# Minibinder variants against a Rhodobacterales thioesterase domain-containing protein

The target is a thioesterase domain-containing protein from Rhodobacterales.

Target sequence: MKDTAPTPPDDSWHPVEDGGFIHHVGPIWYRETEGHPQRIGFRAADHHRNLNGVVQGGMLMTLADRGLGRIARRCHGGNPVATVNFSYDFLGAARIGRFVEVRPRIVRETGSLIWMVGEILADGELIGRAHGIWKKLKRKPET

Starting binder sequence: MDDDDEWDWDLDLSDEDRINIAAMSIAQGLLFLAEGRVAQYGDPMDYDFTAKIVRDGDTITITAYATDEDGNTTELLTVTIPVEALR

Structure prediction before any mutation:
């Protein structure tokens, strides 16, 4: 079962417990970055392949959406946010065996919205850029 | 109340939200162009690209910047848009 237990680059990365869809396409890992937003990443493995033998574009988009969304959620005090829009520019392929990570940044926050951007890196090489807008969800009225 | 359905998933975007979303989307297009401009003379990986959105009454000014590794920031692209054009 060695193809089901890919390793992160070093022990500064920790497993992400993220049920549902992420559980099926993972594993994924997170790393705390002093003075910068937390990163997430995954080791490209056989189950991520598309028909061309590289990481499926949807998996790259999934990682980026989750990685940016995790930081957007922190802007809402850990409370839920919802994706309003999301876009991903594919700049290069992610080859199997490489570690793919998202470097997120907060561009702007309003009372209700968070604009995120991020770079997607495969072993440090830029392979994509992502951006999106999240809406801070409101609590339901108690009536 | 042990159900976690305490959050309203209806986005209920206000007119102000929609204007801000539109401005952010335009700014992202400007950042894409700014990256292309830097690529003519350098490596975009060596720069941080940022945008500033300034609303002054009935206009929105969107400016794209690139900041090099030394912290030097250059203004690359600016557009000014009437707020009414986004309604």
């Amino acid at each position: 079962m060695k193809d089901t237990a890919p390793t992160p680059p070093d022990d500064s990365w920790h497993p992400v417990e993220d049920g549902g869809f992420i559980h099926h396409v993972g594993p994924i890992w997170y790393r705390e970055t002093e003075g910068h937003p937390q990163r997430i990443g995954f080791r490209a493995a056989d189950h991520h392949r598309n028909l061309n033998g590289v990481v499926q574009g949807g998996m790259l988009m999934t990682l980026a959406d989750r990685g940016l969304g995790r930081i957007a959620r922190r802007c809402h005090g850990g409370n839920p946010v919802a994706t309003v829009n999301f876009s991903y520019d594919f700049l290069g392929a992610a080859r199997i065996g490489r570690f793919v990570e998202v470097r997120p940044r907060i561009v702007r926050e309003t009372g209700s919205l968070i604009w995120m951007v991020g770079e997607i890196l495969a072993d440090g090489e830029l392979i994509g850029r992502a951006h999106g807008i999240w809406k801070k969800l409101k609590r339901k009225p108690e009536t | 109340m042990d159900d976690d359905d305490e959050w309203d998933w209806d986005l209920d975007l206000s007119d102000e939200d929609r204007i801000n979303i539109a401005a952010m989307s335009i700014a992202q297009g400007l950042l894409f162009l700014a990256e292309g401009r830097v690529a003519q003379y350098g490596d975009p990986m060596d720069y941080d690209f940022t945008a500033k959105i300034v609303r002054d009454g009935d206009t929105i000014t969107i400016t794209a910047y690139a900041t090099d590794e030394d912290g030097n920031t250059t203004e690359l692209l600016t557009v000014t848009i009437p707020v009414e054009a986004l309604r």

All structures and binding outcomes here are computed predictions, and none is a measurement.

Step 1. The binder mutation W7S lowers predicted affinity relative to the starting design, which remains the parent. Trp7 sits in a loop and rests against the target's Asn79, Pro80, Leu137, Lys138 and Arg139. The serine variant cannot be placed reliably on the target, which suggests that the broad indole ring serves as an anchor.

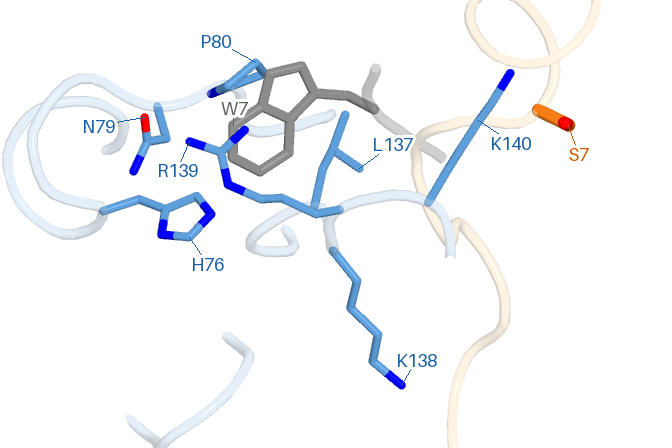
W7S laid onto the parent's pose, with the old side chain gray, the new one orange and target residues, including Pro80, Leu137 and Arg139, blue. Dashes in these pictures mark polar contacts in a single prediction; only those that persist from model to model count as bonds in the text.

Step 2. With W7D and Q28M together, predicted affinity is lower. The parent's Gln28, in the first helix, lies against target Trp115 and His131, but the variant's placement is too uncertain to show new contacts. Removing Trp7 could explain the result, as in step 1, though the two mutations are not separated.

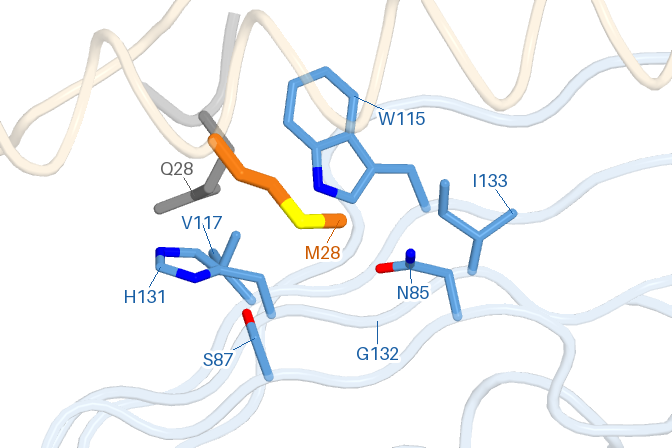
Q28M beside target Asn85, Trp115 and His131.

Step 3. Pairing E6D with M45S, both in loops, leaves predicted affinity about the same. Asp6 keeps the backbone hydrogen bond to target Lys140 but loses the salt bridge to Arg139. Ser45 touches target Leu126, whereas methionine also reaches Leu121. New contacts, including a salt bridge from binder Asp48 to target Arg103, may compensate. Neither mutation is kept.

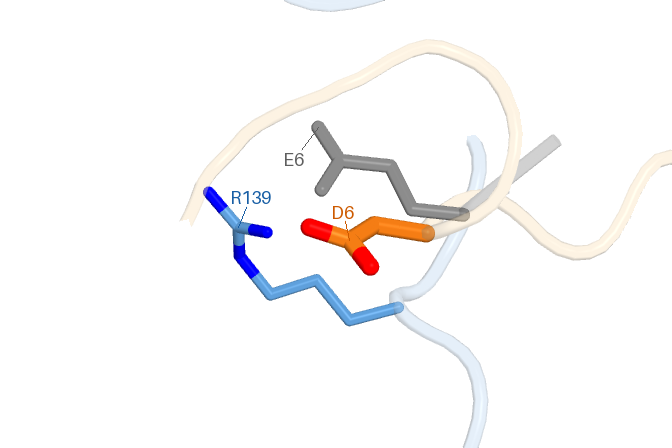
E6D beside target Arg139.

Step 4. S25K and F32R give much higher predicted affinity, and this variant becomes the parent. Both lie in the first helix. Phe32 sets a nonpolar ring against the target's acidic Asp89, whereas arginine forms a salt bridge with it and a hydrogen bond to target Ser87. Lys25 rests on target Asn85, which serine only grazes, and binder Gln28 gains a hydrogen bond to that same asparagine. The charge pairing is a plausible cause, but the gain belongs to the two mutations together.

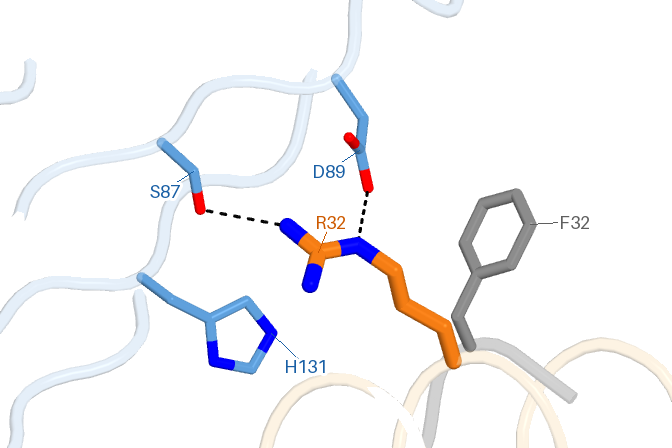
F32R with target Ser87, Asp89 and His131.

Step 5. Q28P makes predicted affinity much lower. Proline retains contact with target His131 but gives up Trp115 and the hydrogen bond to Asn85. Nearby, binder Leu31 loses both of those aromatic partners. Proline has no backbone amide hydrogen and probably distorts the helix, spreading the damage beyond its own position.

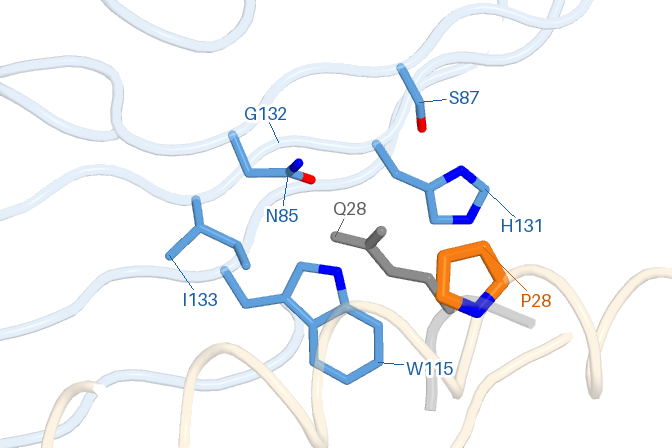
Q28P among target Asn85, Trp115 and His131.

Step 6. Predicted affinity is essentially unchanged by Q28M with D48T, and the parent stays. Met28 trades the hydrogen bond to target Asn85 for added packing against Gly132 and Ile133, while keeping Trp115 and His131. On the binder's first strand, Thr48 still touches target Arg105 but cannot form aspartate's salt bridge. The wider packing may offset these polar losses.

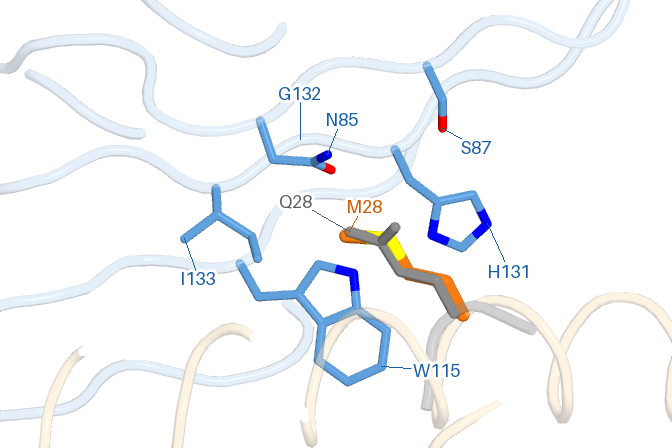
Q28M with target Trp115, His131, Gly132 and Ile133.

Step 7. The loop mutation L11S has little effect on predicted affinity and is not carried forward. Serine preserves the backbone hydrogen bond to target Lys135 without leucine's packing against it. Binder Asp17 also loses its salt bridge to that lysine, so neither lost contact appears essential.

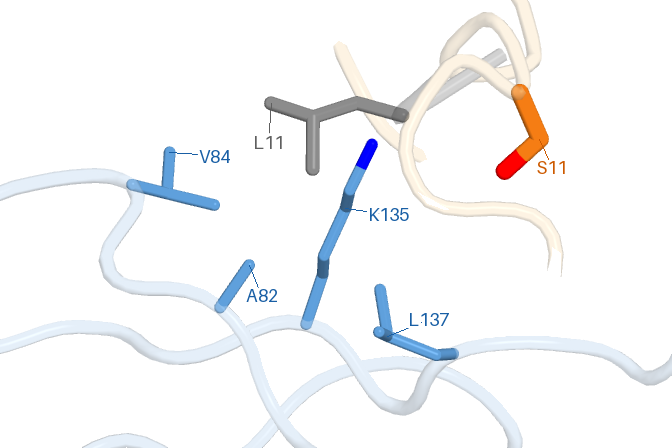
L11S near target Ala82, Lys135 and Leu137.

Step 8. Combining K25W and R32S lowers predicted affinity. Trp25 adds a hydrogen bond to target Asn85 and reaches His131, but binder Gln28 loses its own bond to that asparagine. The short Ser32 makes no lasting contact, giving up arginine's links to target Ser87 and Asp89. Whatever the tryptophan adds seems too little to cover the losses.

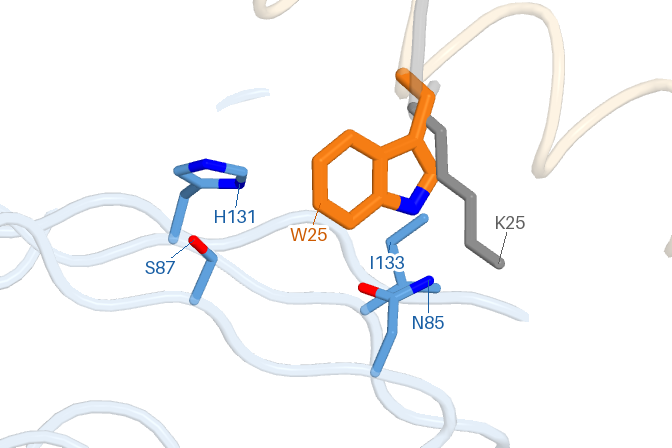
K25W beside target Asn85 and His131.

Step 9. For Q28R, predicted affinity is lower than the parent's. Arg28 stays against target His131 and hydrogen-bonds to Ser87, but leaves Asn85 and Trp115. Binder Arg32, one helical turn away, loses its bond to target Ser87, suggesting that the two arginines compete for one polar site.

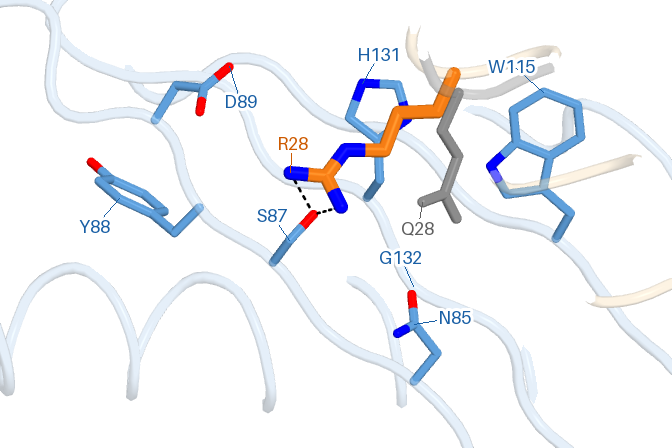
Q28R among target Asn85, Ser87, Trp115 and His131.

Step 10. A27G yields much higher predicted affinity and joins S25K and F32R in the new parent. Ala27, in the first helix, presses its methyl group against target Trp115, which glycine hardly contacts. Elsewhere, binder Arg32 gains packing against target His131, and binder Ile53 gains a backbone hydrogen bond to target Arg108. Glycine usually costs helix stability, but removing the methyl may let the binder settle better around the tryptophan. The contacts alone do not explain so large a gain.

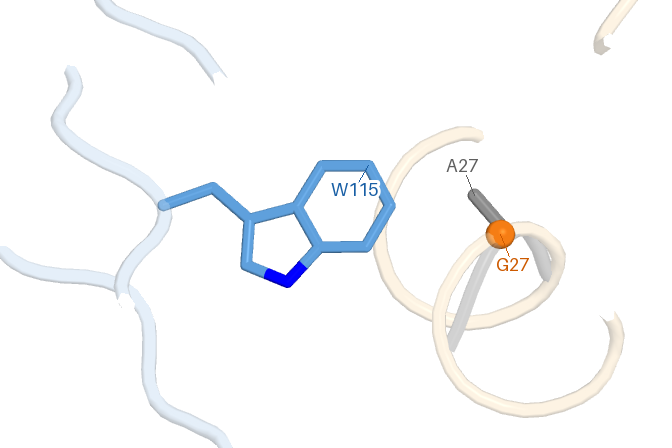
A27G next to target Trp115.

Step 11. With I21F, predicted affinity holds about level, and the parent is retained. Ile21, in the first helix, contacts target Leu113 and Ile133; phenylalanine keeps Ile133 and exchanges Leu113 for Val84 and Asn85. Target Lys135 gains hydrogen bonds to the binder's loop backbone but loses its salt bridge with binder Asp17. This largely nonpolar patch seems to accept either hydrophobic shape.

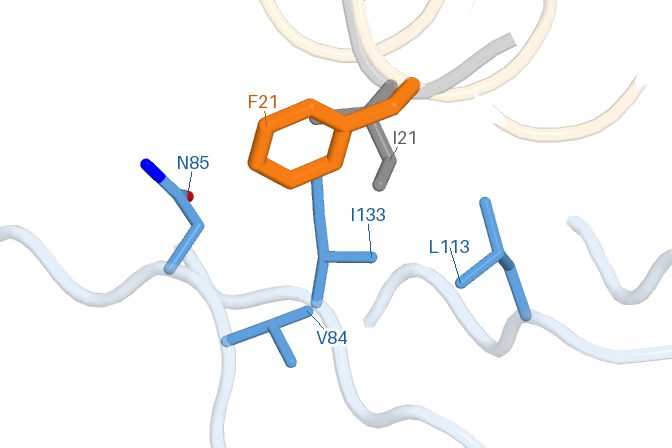
I21F with target Val84, Asn85, Leu113 and Ile133.

Step 12. Q28M plus M45N produces no clear change in predicted affinity, so neither is kept. Met28 again replaces the hydrogen bond to target Asn85 with packing against Gly132 and Ile133. Asn45, like serine earlier, retains target Leu126 and loses Leu121. Together with steps 3 and 6, this suggests that methionine is acceptable at binder position 28 and dispensable at 45.

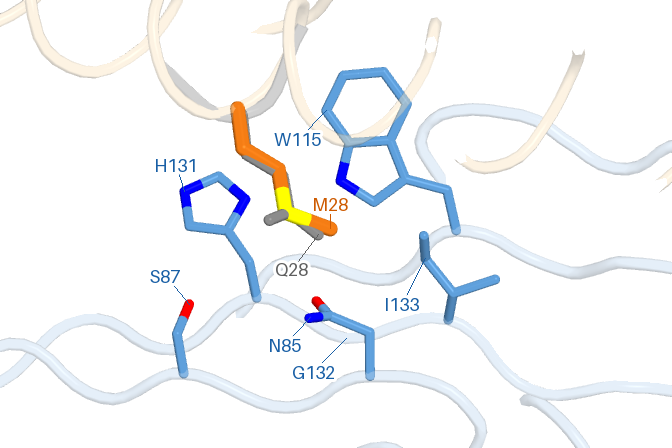
Q28M near target Asn85, Gly132 and Ile133.

Step 13. Predicted affinity is far lower with R32L and A51G. Leucine only brushes target Asp89, losing arginine's salt bridge and its contacts with Ser87 and His131. On the binder's first strand, Gly51 gives up most of alanine's contact with target Trp115 and may make the strand more flexible. Either mutation could contribute to the drop.

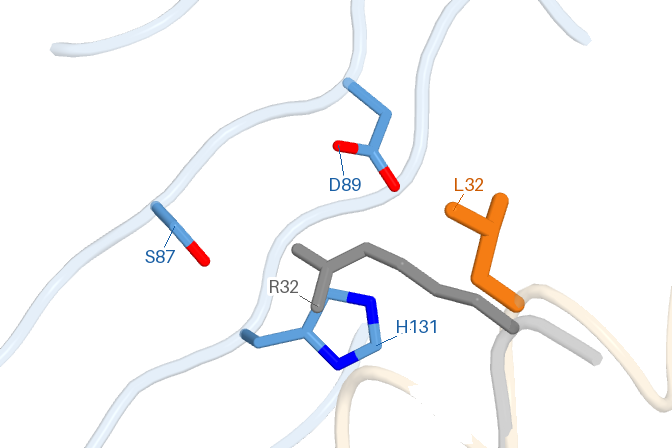
R32L beside target Ser87, Asp89 and His131.

Step 14. E6H and Q28K together lower predicted affinity sharply. His6 keeps the backbone bond to target Lys140 but loses the salt bridge to Arg139. Lys28 retains only target His131, leaving Asn85 and Trp115. Since the same salt bridge disappears without a net penalty in step 3, the positive charge at binder position 28 is the likelier cause, though it is not isolated.

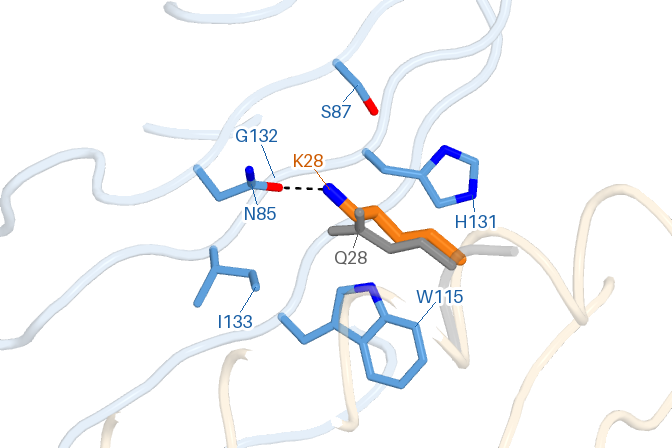
Q28K with target Asn85, Trp115 and His131.

Step 15. The variant carrying F49S and I53M roughly matches the parent in predicted affinity and does not replace it. Both first-strand positions keep their backbone hydrogen bonds, Ser49 to target Arg105 and Met53 to target Arg108. Methionine also preserves isoleucine's packing against that arginine, though not against target Trp115. Reliance on the backbone may explain why these side chains can vary.

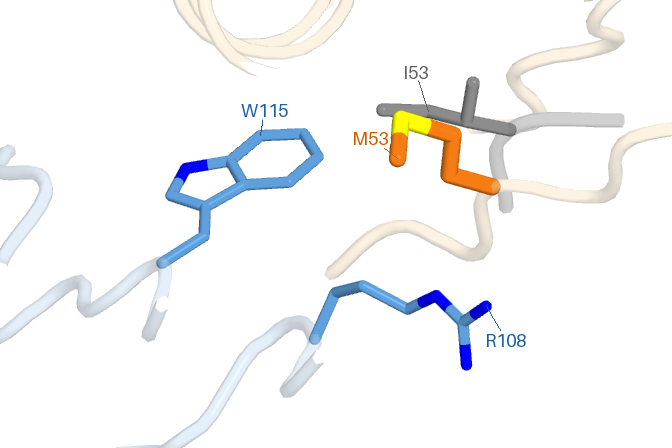
I53M near target Arg108 and Trp115.

Step 16. R32P with D48E results in much lower predicted affinity. Pro32 holds none of arginine's contacts, and binder Lys25 and Leu31 lose their packing too, consistent with a disturbed helix. Glu48 still lies against target Arg105 but, despite its conserved charge, forms no salt bridge. That bridge is also lost in the neutral steps 6 and 15, which points toward the proline.

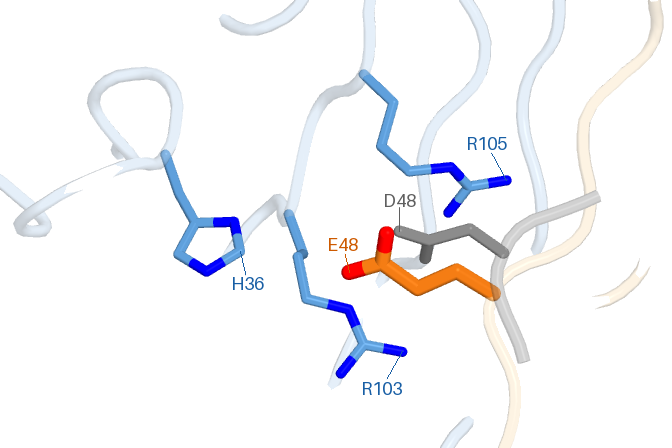
D48E with target His36, Arg103 and Arg105.

Step 17. After L31K, predicted affinity is far lower. Leu31 lies against the rings of target Trp115 and His131. Lysine touches target Val107 and Trp115 but brings its positive charge close to Arg105, while binder Gln28 and Arg32 lose their hydrogen bonds. Repulsion and the cost of burying a charge probably unsettle this stretch of helix.

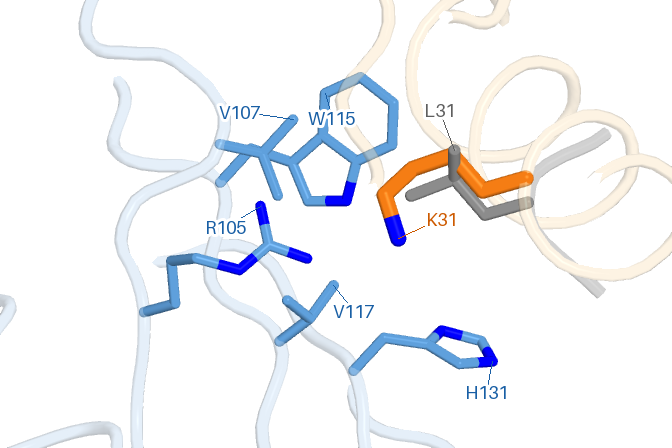
L31K among target Arg105, Val107 and Trp115.

Step 18. R32H alone lowers predicted affinity. Histidine makes only glancing contact with target Asp89, without the salt bridge, the Ser87 hydrogen bond or the His131 packing. Because it is shorter and mostly uncharged at neutral pH, this single mutation supports a role for arginine's reach and charge.

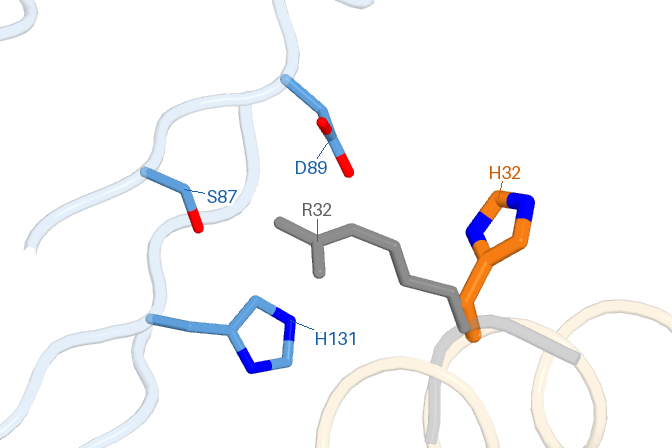
R32H near target Ser87, Asp89 and His131.

The best design is the parent established in step 10, carrying S25K, A27G and F32R. Its predicted affinity is much higher than that of the starting design, and its interface is modelled with confidence.

Final binder sequence: MDDDDEWDWDLDLSDEDRINIAAMKIGQGLLRLAEGRVAQYGDPMDYDFTAKIVRDGDTITITAYATDEDGNTTELLTVTIPVEALR

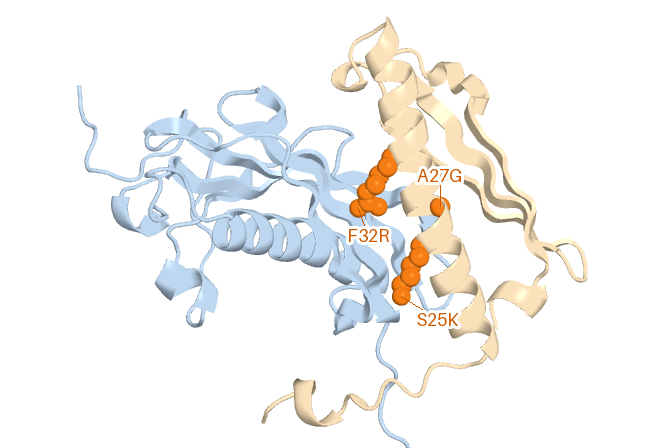
The final complex, with the target pale blue, the binder pale orange and side chains that differ from the start as orange spheres.

Against this target, the predictions favor a helix lying across Trp115, His131 and Ile133, supported by a loop and a strand. In the binder's loop, they favor a large aromatic residue, Trp7, against target Pro80 and Leu137. In the helix, they favor Arg32 reaching target Ser87 and Asp89, with nonpolar Leu31 and minimal Gly27 beside target Trp115. Binder position 28 does best with an uncharged glutamine or methionine, and position 21 accepts isoleucine or phenylalanine. Lys25 belongs to the best design, although its separate contribution is unknown.

Binder positions 11, 45, 48, 49 and 53 appear more permissive, and 11, 49 and 53 keep their backbone hydrogen bonds when the side chain changes. The predictions disfavor small polar replacements for Trp7, positive charge at 28 or 31, proline within the contacting helix, and shorter, uncharged side chains in place of Arg32.